Interviewer: How does a nanobody grip a surface where greasy side chains lie among amides, hydroxyls and positively charged lysines? That is the problem at this site on the ribonuclease P protein component from the Terrabacteria group.

The target sequence is: MKKENRLKKNLEIASIVNKRKRVVNNNYIIYYQKSETGKLRIAVSVSKKYGHAFERNKAKRRVRNIMREYVGTIKNYDLVIVVKNVAKEKEYNELKKEIQFLIKIILNKEDGGKNEKQKNS

The starting binder is: QVQLVESGGGLVQPGGSLRLSCAASGFTFSDHAMNWYRQVPGQGLEWVTSIETDGSTYYADSVKGRFTVSRDNPKSTVSLQMNSLKPEDTGVYYCMALILDSEELQHWGQGTQVTVSS

Designer: It has to cover the nonpolar groups while leaving the polar ones with partners or water. All structures and outcomes here are computed predictions about the interface, not measurements. Each mutant is compared with the parent, the best design so far, and numbering runs sequentially along each chain, without an antibody scheme.

Interviewer: How does Leu105Glu alter the way the binder recognises the target?

Designer: Predicted recognition worsens. In the parent, this CDR3 leucine rests against the target's Val17 and Tyr31. The mutant has no reliable pose, but a carboxylate would probably be costly to bury against those largely nonpolar side chains.

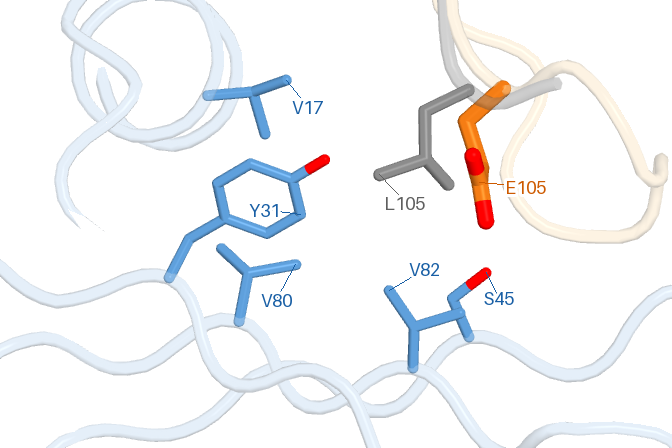
Leu105Glu overlaid on the parent's pose, with the old side chain gray, the new one orange, and target residues, including Val17 and Tyr31, blue. These views use one predicted model apiece and draw its polar contacts as dashes; the text counts only contacts that most of the models share.

Interviewer: Will Asn35His + Leu98Val + Leu100Tyr let the binder engage more strongly?

Designer: No, less strongly, by prediction. The parent's Asn35 in CDR1 hydrogen-bonds to target Asn10, while both CDR3 leucines touch target Ile13. The new rings may crowd this area, but the mutant cannot be placed confidently, and no single replacement takes the blame.

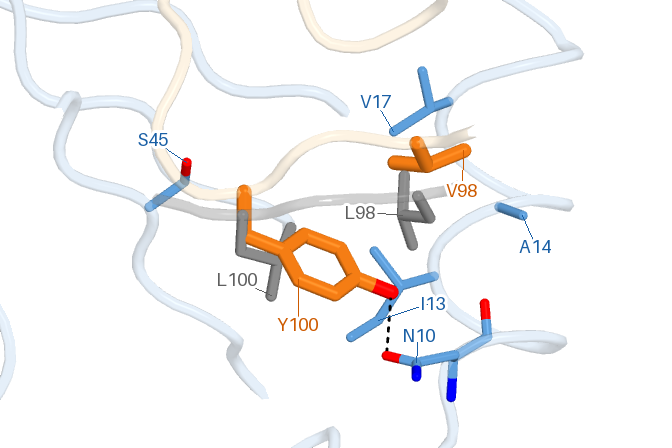
Leu100Tyr and Leu98Val near target Asn10, Ile13, Ala14 and Ser45.

Interviewer: If we make Asn35Gln + Ser50Tyr + Glu103Leu, do we lose affinity?

Designer: Yes, predicted affinity falls sharply. Leucine cannot keep Glu103's salt bridge to target Lys49, and tyrosine adds bulk in CDR2 where Ser50 only grazes target Asn10 and Leu11. Glutamine also lengthens the amide that meets Asn10. Any of these could hurt; the new pose is unresolved.

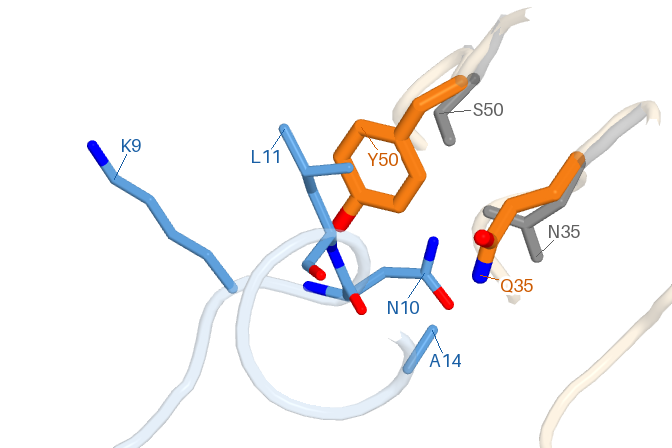
Ser50Tyr and Asn35Gln overlaid on the parent's pose beside target Asn10 and Leu11.

Interviewer: What does Glu52Asp + Leu98Ile + Ser102Lys do to recognition?

Designer: It is predicted to worsen. The binder's Glu52 hydrogen-bonds to the backbone of target Asn10, which a shorter aspartate might miss. Isoleucine reshapes a contact with target Ile13 and Ala14, and lysine adds charge near target Ser47. Without a dependable pose, the cause stays open.

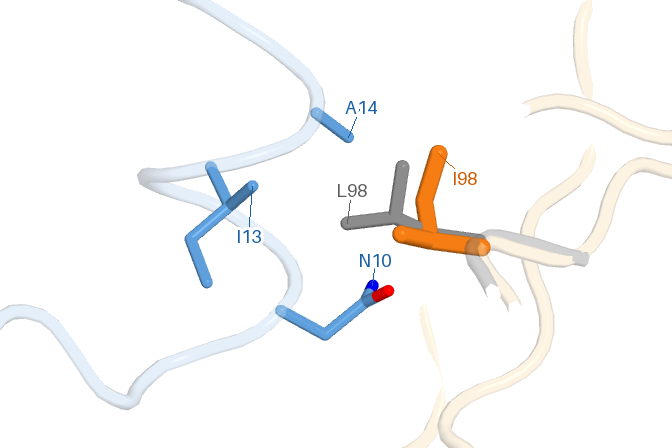
Leu98Ile overlaid on the parent's pose near target Asn10, Ile13 and Ala14.

Interviewer: Does Ala33Glu + Leu100Phe + Gln106Phe strengthen engagement?

Designer: No, modelled engagement is far weaker. In the parent, Ala33 meets target Asn10, Leu100 meets target Ile13 and Ser45, and Gln106 meets target Val17. All three side chains grow, so overfilling is plausible, although no trustworthy arrangement emerges to show it.

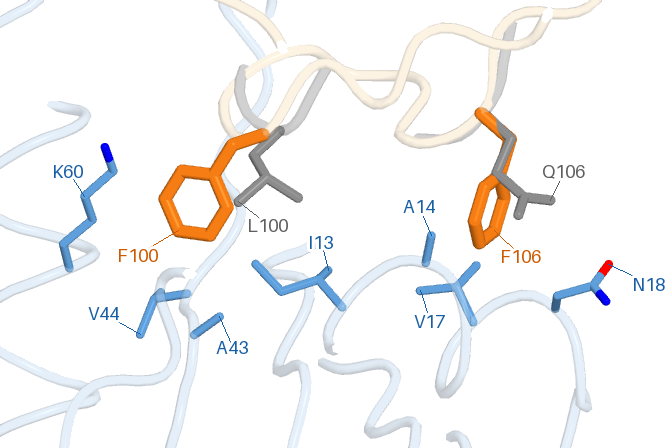
Leu100Phe and Gln106Phe overlaid on the parent's pose near target Ile13, Val17 and Asn18.

Interviewer: Would Glu103His + Leu105Pro cost affinity?

Designer: Yes, computed affinity falls. Histidine removes the negative charge facing target Lys49, while proline restricts the CDR3 backbone and offers less reach toward target Val17 and Tyr31. I infer this from the parent, since the mutant's placement is uncertain.

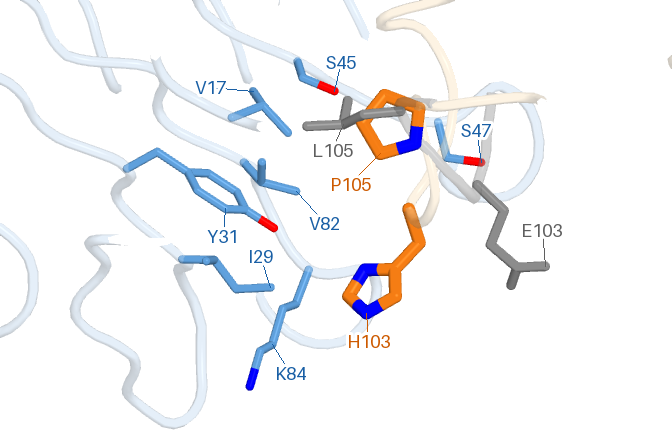
Glu103His and Leu105Pro overlaid on the parent's pose near target Val17, Tyr31 and Val82.

Interviewer: How does recognition respond to Ala33Val + Glu52Gln?

Designer: It worsens in the prediction. Both parent residues contact target Asn10. Valine adds branching beside it, and glutamine keeps glutamate's length but loses its charge. Either might disturb that contact, though no firm pose settles it.

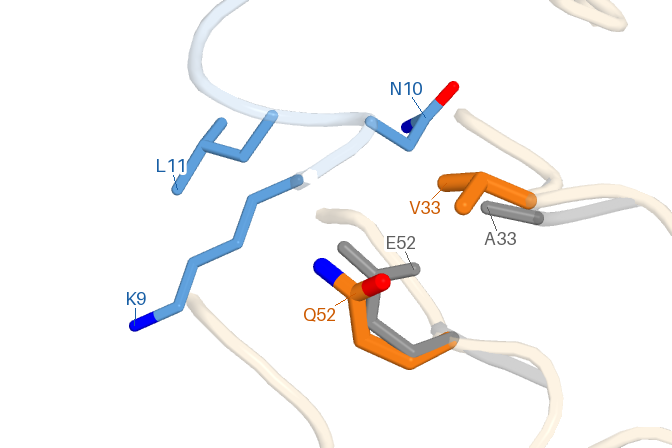
Glu52Gln and Ala33Val overlaid on the parent's pose beside target Lys9, Asn10 and Leu11.

Interviewer: Will Leu98Ile + Leu100Ser + Asp101Asn give a stronger hold?

Designer: No, the predicted hold is much weaker, with no clear pose. Serine gives up most of the hydrocarbon that Leu100 lays against target Ile13, and asparagine cannot reproduce Asp101's salt bridge to target Lys48. With Leu98 also reshaped, CDR3 may lose packing and charge pairing together.

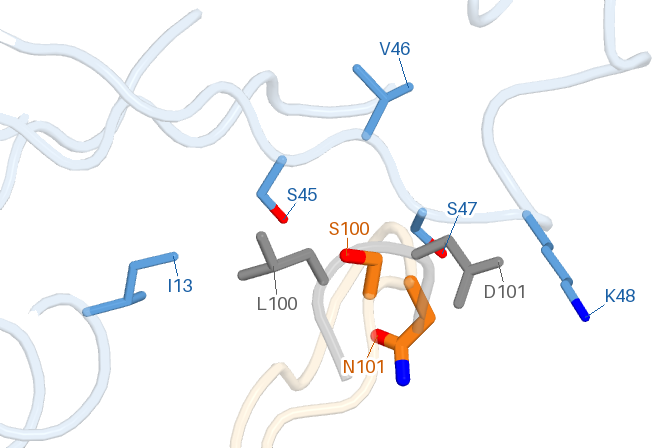
Leu100Ser and Asp101Asn overlaid on the parent's pose near target Ile13, Ser45 and Lys48.

Interviewer: If we make Leu105Pro alone, do we lose affinity?

Designer: Yes, it is expected to fall, so proline hurts even with Glu103 intact. The pose is uncertain, but the losses with both glutamate and proline suggest that leucine's fit against target Val17 and Tyr31 matters.

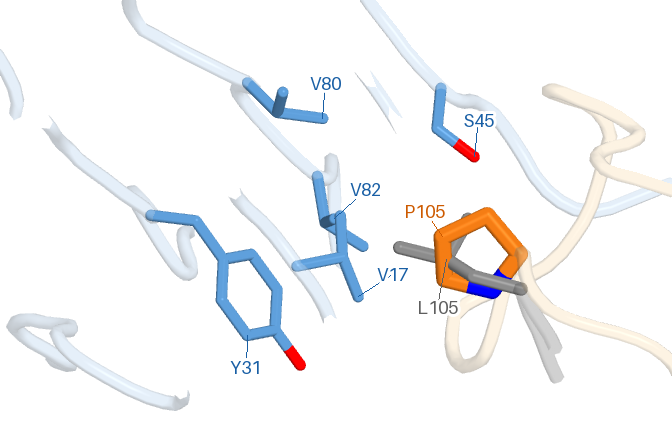
Leu105Pro beside target Val17, Tyr31, Val80 and Val82.

Interviewer: How does Ser50Leu affect recognition?

Designer: Modelled recognition worsens. The serine only brushes target Asn10 and Leu11, so a leucine might seem a natural way to add packing. Perhaps there is too little room, but there are no reliable mutant contacts to confirm that.

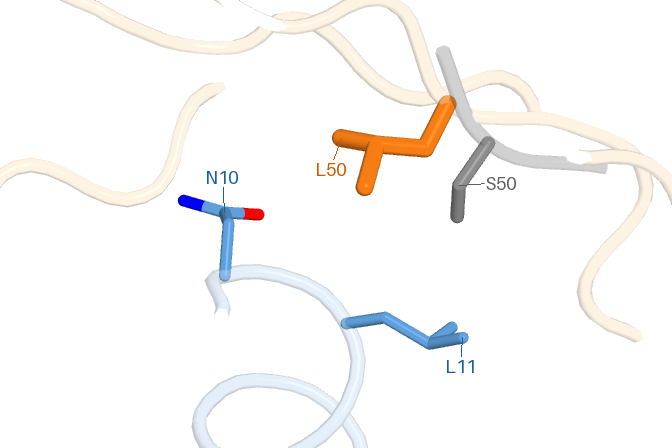
Ser50Leu beside target Asn10 and Leu11.

Interviewer: Will Ala33Gly + Tyr58Lys + Ser102Gly let it engage more strongly?

Designer: Yes, far more strongly in the prediction, and this becomes the parent. Gly33 hardly touches target Asn10, Lys58 keeps contact with target Leu11, and Gly102's backbone hydrogen-bonds to target Ser45. Binder Ser50 now rests against Leu11, and Glu52 reaches target Lys9 and the Leu11 backbone, although Glu103 loses its salt bridge to target Lys49. Less bulk may let CDR2 settle closer, but this mutant cannot separate the three replacements.

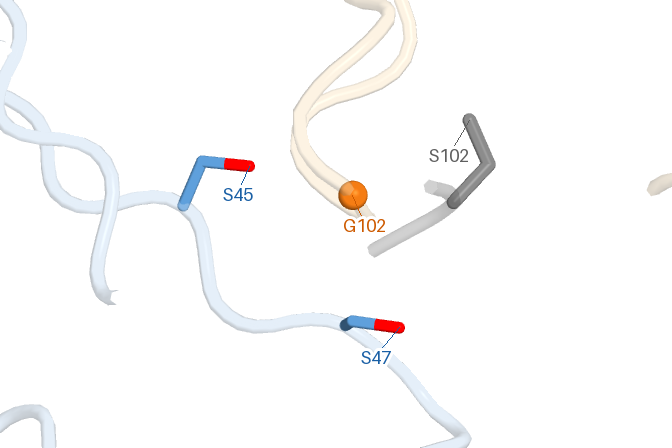
Ser102Gly beside target Ser45 and Ser47.

Interviewer: On that parent, does Ser50Phe + Leu105Ile + Gln106Arg cost affinity?

Designer: Yes, predicted affinity drops steeply. Ser50 already meets target Leu11, Leu105 fits against target Val17, Tyr31 and Val82, and Gln106 hydrogen-bonds to target Asn18. A ring, shifted branching and a positive charge could each upset those fits; the resulting pose is unclear.

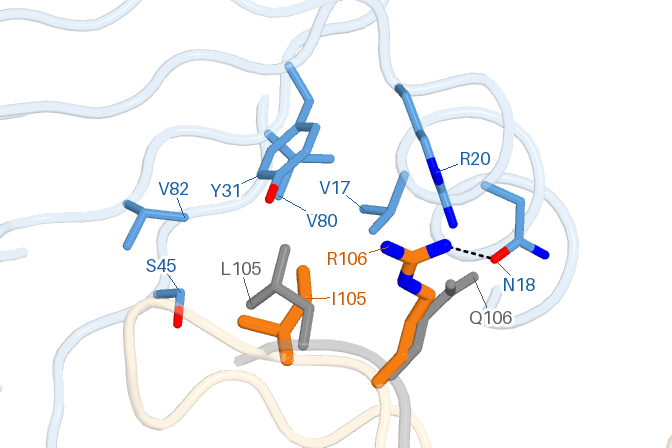
Leu105Ile and Gln106Arg near target Val17, Asn18, Arg20 and Tyr31.

Interviewer: How does Ser50Tyr + Leu100Ile + Glu103Arg alter recognition?

Designer: Computed recognition is much worse, and no convincing complex emerges. Another ring may crowd target Leu11, isoleucine moves the branch point beside target Ile13 and Ser45, and arginine reverses the charge of a residue touching target Val82.

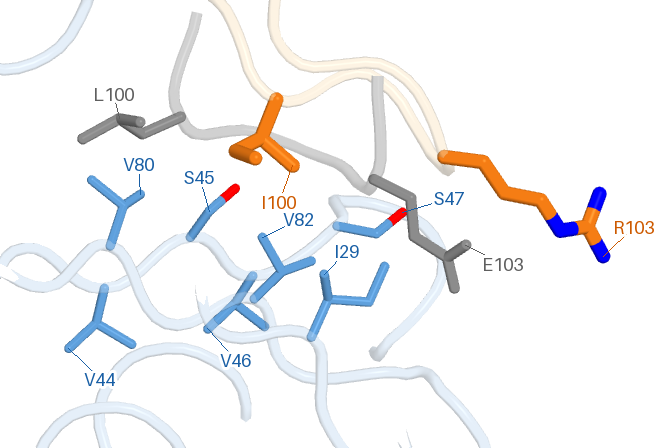
Leu100Ile and Glu103Arg overlaid on the parent's pose near target Ser45, Ser47 and Val82.

Interviewer: Does Gly33Glu + Ser50Thr + Leu105Phe tighten engagement?

Designer: No, it is predicted to weaken greatly. The replacements add volume beside target Asn10, Leu11 and the Val17 patch, respectively. Crowding is a reasonable guess, but the mutant's position is too uncertain to tell.

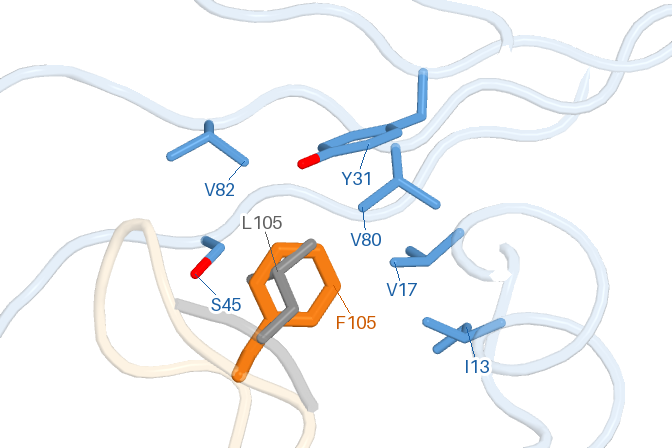
Leu105Phe among target Ile13, Val17, Tyr31 and Val82.

Interviewer: If we make Lys58Tyr + Leu98Val, do we lose affinity?

Designer: No, we gain predicted affinity, and both carry forward. The restored Tyr58 keeps contact with target Leu11 and hydrogen-bonds to target Lys9. Val98 still covers target Ile13 and Ala14, adding packing and a backbone hydrogen bond to target Asn10. Binder Gly33 also bonds to Asn10, while framework Trp47 loses contact with Leu11. Valine appeared earlier in a losing combination, so a group's result need not condemn each member.

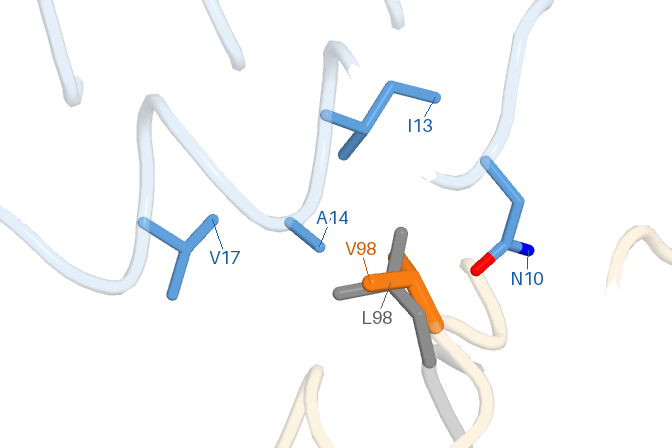
Leu98Val beside target Asn10, Ile13, Ala14 and Val17.

Interviewer: What happens to recognition with His32Asn + Tyr58Ser + Gln106Asn?

Designer: Predicted recognition improves, making this the parent. Asn106 stays against target Val17 and trades a hydrogen bond to target Ala14's backbone for one to target Asn18, while binder Met96 gains contact with Ala14. Binder position 32 remains marginal, Ser58 gives up most of tyrosine's contacts, and some contacts with target Asn10 disappear. These mixed changes do not clearly explain the gain.

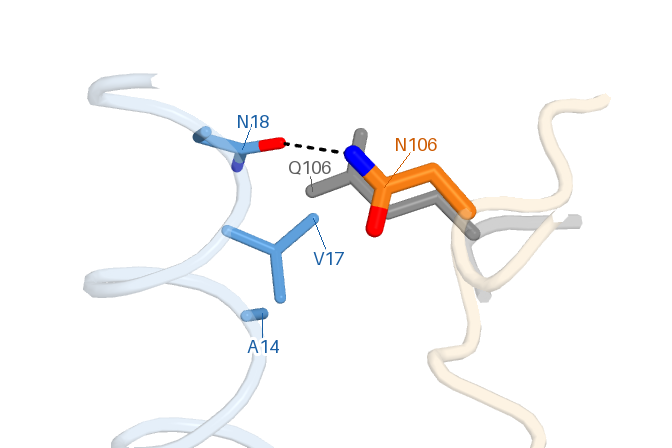
Gln106Asn beside target Ala14, Val17 and Asn18.

Interviewer: Will Gly102Ser let the binder engage more strongly?

Designer: Yes, more strongly as modelled, so serine returns and stays. It loses glycine's backbone hydrogen bond to target Ser45 and only skims target Ser47. However, Leu100 gains a backbone-to-backbone bond with target Val46, Asp101 a salt bridge with target Lys48, and Glu103 contact with target Lys49, while some contacts with target Ser45 and Val82 go. The benefit seems to come from rearranging the loop.

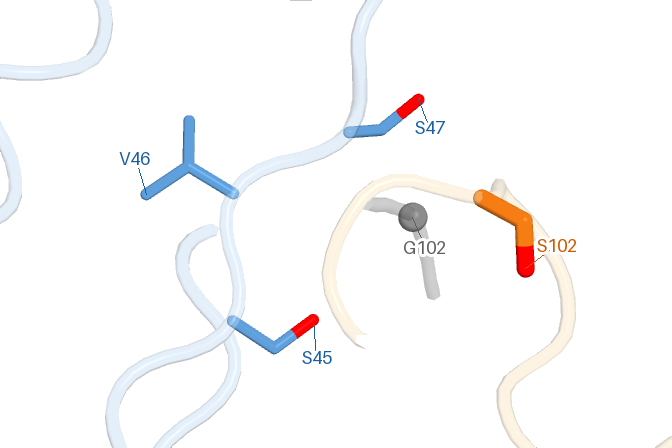
Gly102Ser beside target Ser45, Val46 and Ser47.

Interviewer: If we make Gly33Ala, do we lose affinity?

Designer: Yes, predicted affinity falls a long way. Alanine gains packing against target Asn10, but binder Asn35 and Glu52 both lose their hydrogen bonds to that residue, and Glu52 leaves target Lys9. One methyl group apparently disrupts a polar network worth more than the added packing.

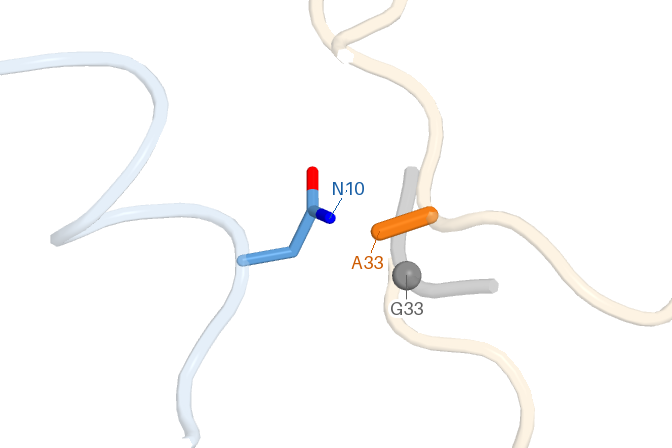
Gly33Ala beside target Asn10.

Interviewer: How does Asn35Tyr + Asn106Asp alter recognition?

Designer: Predicted recognition worsens greatly, and the pose shifts. Tyr35 bonds to target Asn18 instead of Asn10, while Asp106 leaves Asn18 for a salt bridge with target Arg22 and a hydrogen bond to target Tyr31. Binder Ser50 and Glu52 lose contacts along target Lys9 to Leu11. The new interactions apparently cannot repay that displacement.

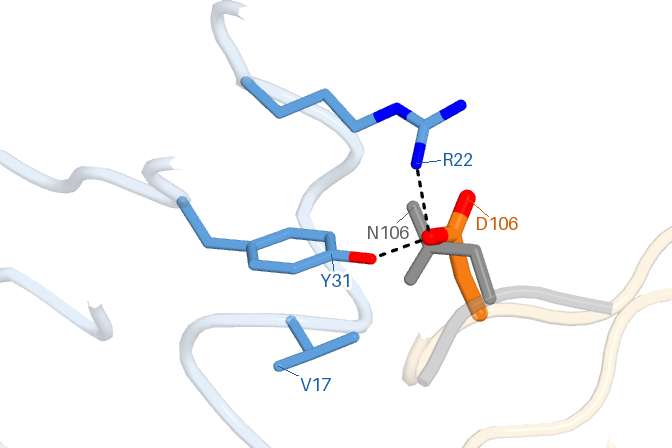
Asn106Asp near target Val17, Arg22 and Tyr31, with the parent overlaid on the new pose.

Interviewer: Which design comes out best overall?

Designer: The one carrying His32Asn + Ala33Gly + Tyr58Ser + Leu98Val + Gln106Asn. It is predicted to be far better than the start, with a confidently modelled interface.

Its sequence is: QVQLVESGGGLVQPGGSLRLSCAASGFTFSDNGMNWYRQVPGQGLEWVTSIETDGSTSYADSVKGRFTVSRDNPKSTVSLQMNSLKPEDTGVYYCMAVILDSEELNHWGQGTQVTVSS

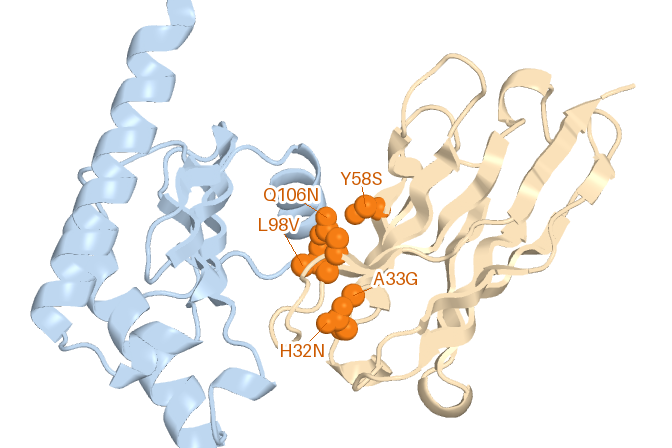
The final complex, with the target pale blue, the binder pale orange and side chains that differ from the start as orange spheres.

Interviewer: What does this target want from a binder?

Designer: Around target Lys9 to Leu11, the predictions favor small residues beside well-placed polar ones. The binder's Gly33 appears to leave room for Asn35 and Glu52 to hydrogen-bond to Asn10, and Ser50 suffices against Leu11. Along the target's Ile13, Ala14, Val17 and Tyr31, they favor aliphatic side chains, supplied by Val98, Leu100 and Leu105, with Asn106's amide meeting target Asn18. At target Lys48 and Lys49, they favor the acidic Asp101 and Glu103, with serine between them.

The clearest things to avoid, each shown by a single replacement, are alanine at binder position 33, leucine at 50, and glutamate or proline at 105. Aromatic rings at 35, 50 or 100, and loss of the CDR3 acids at 101 or 103, also accompany poorer predictions, but only in combinations, so those cautions are less certain.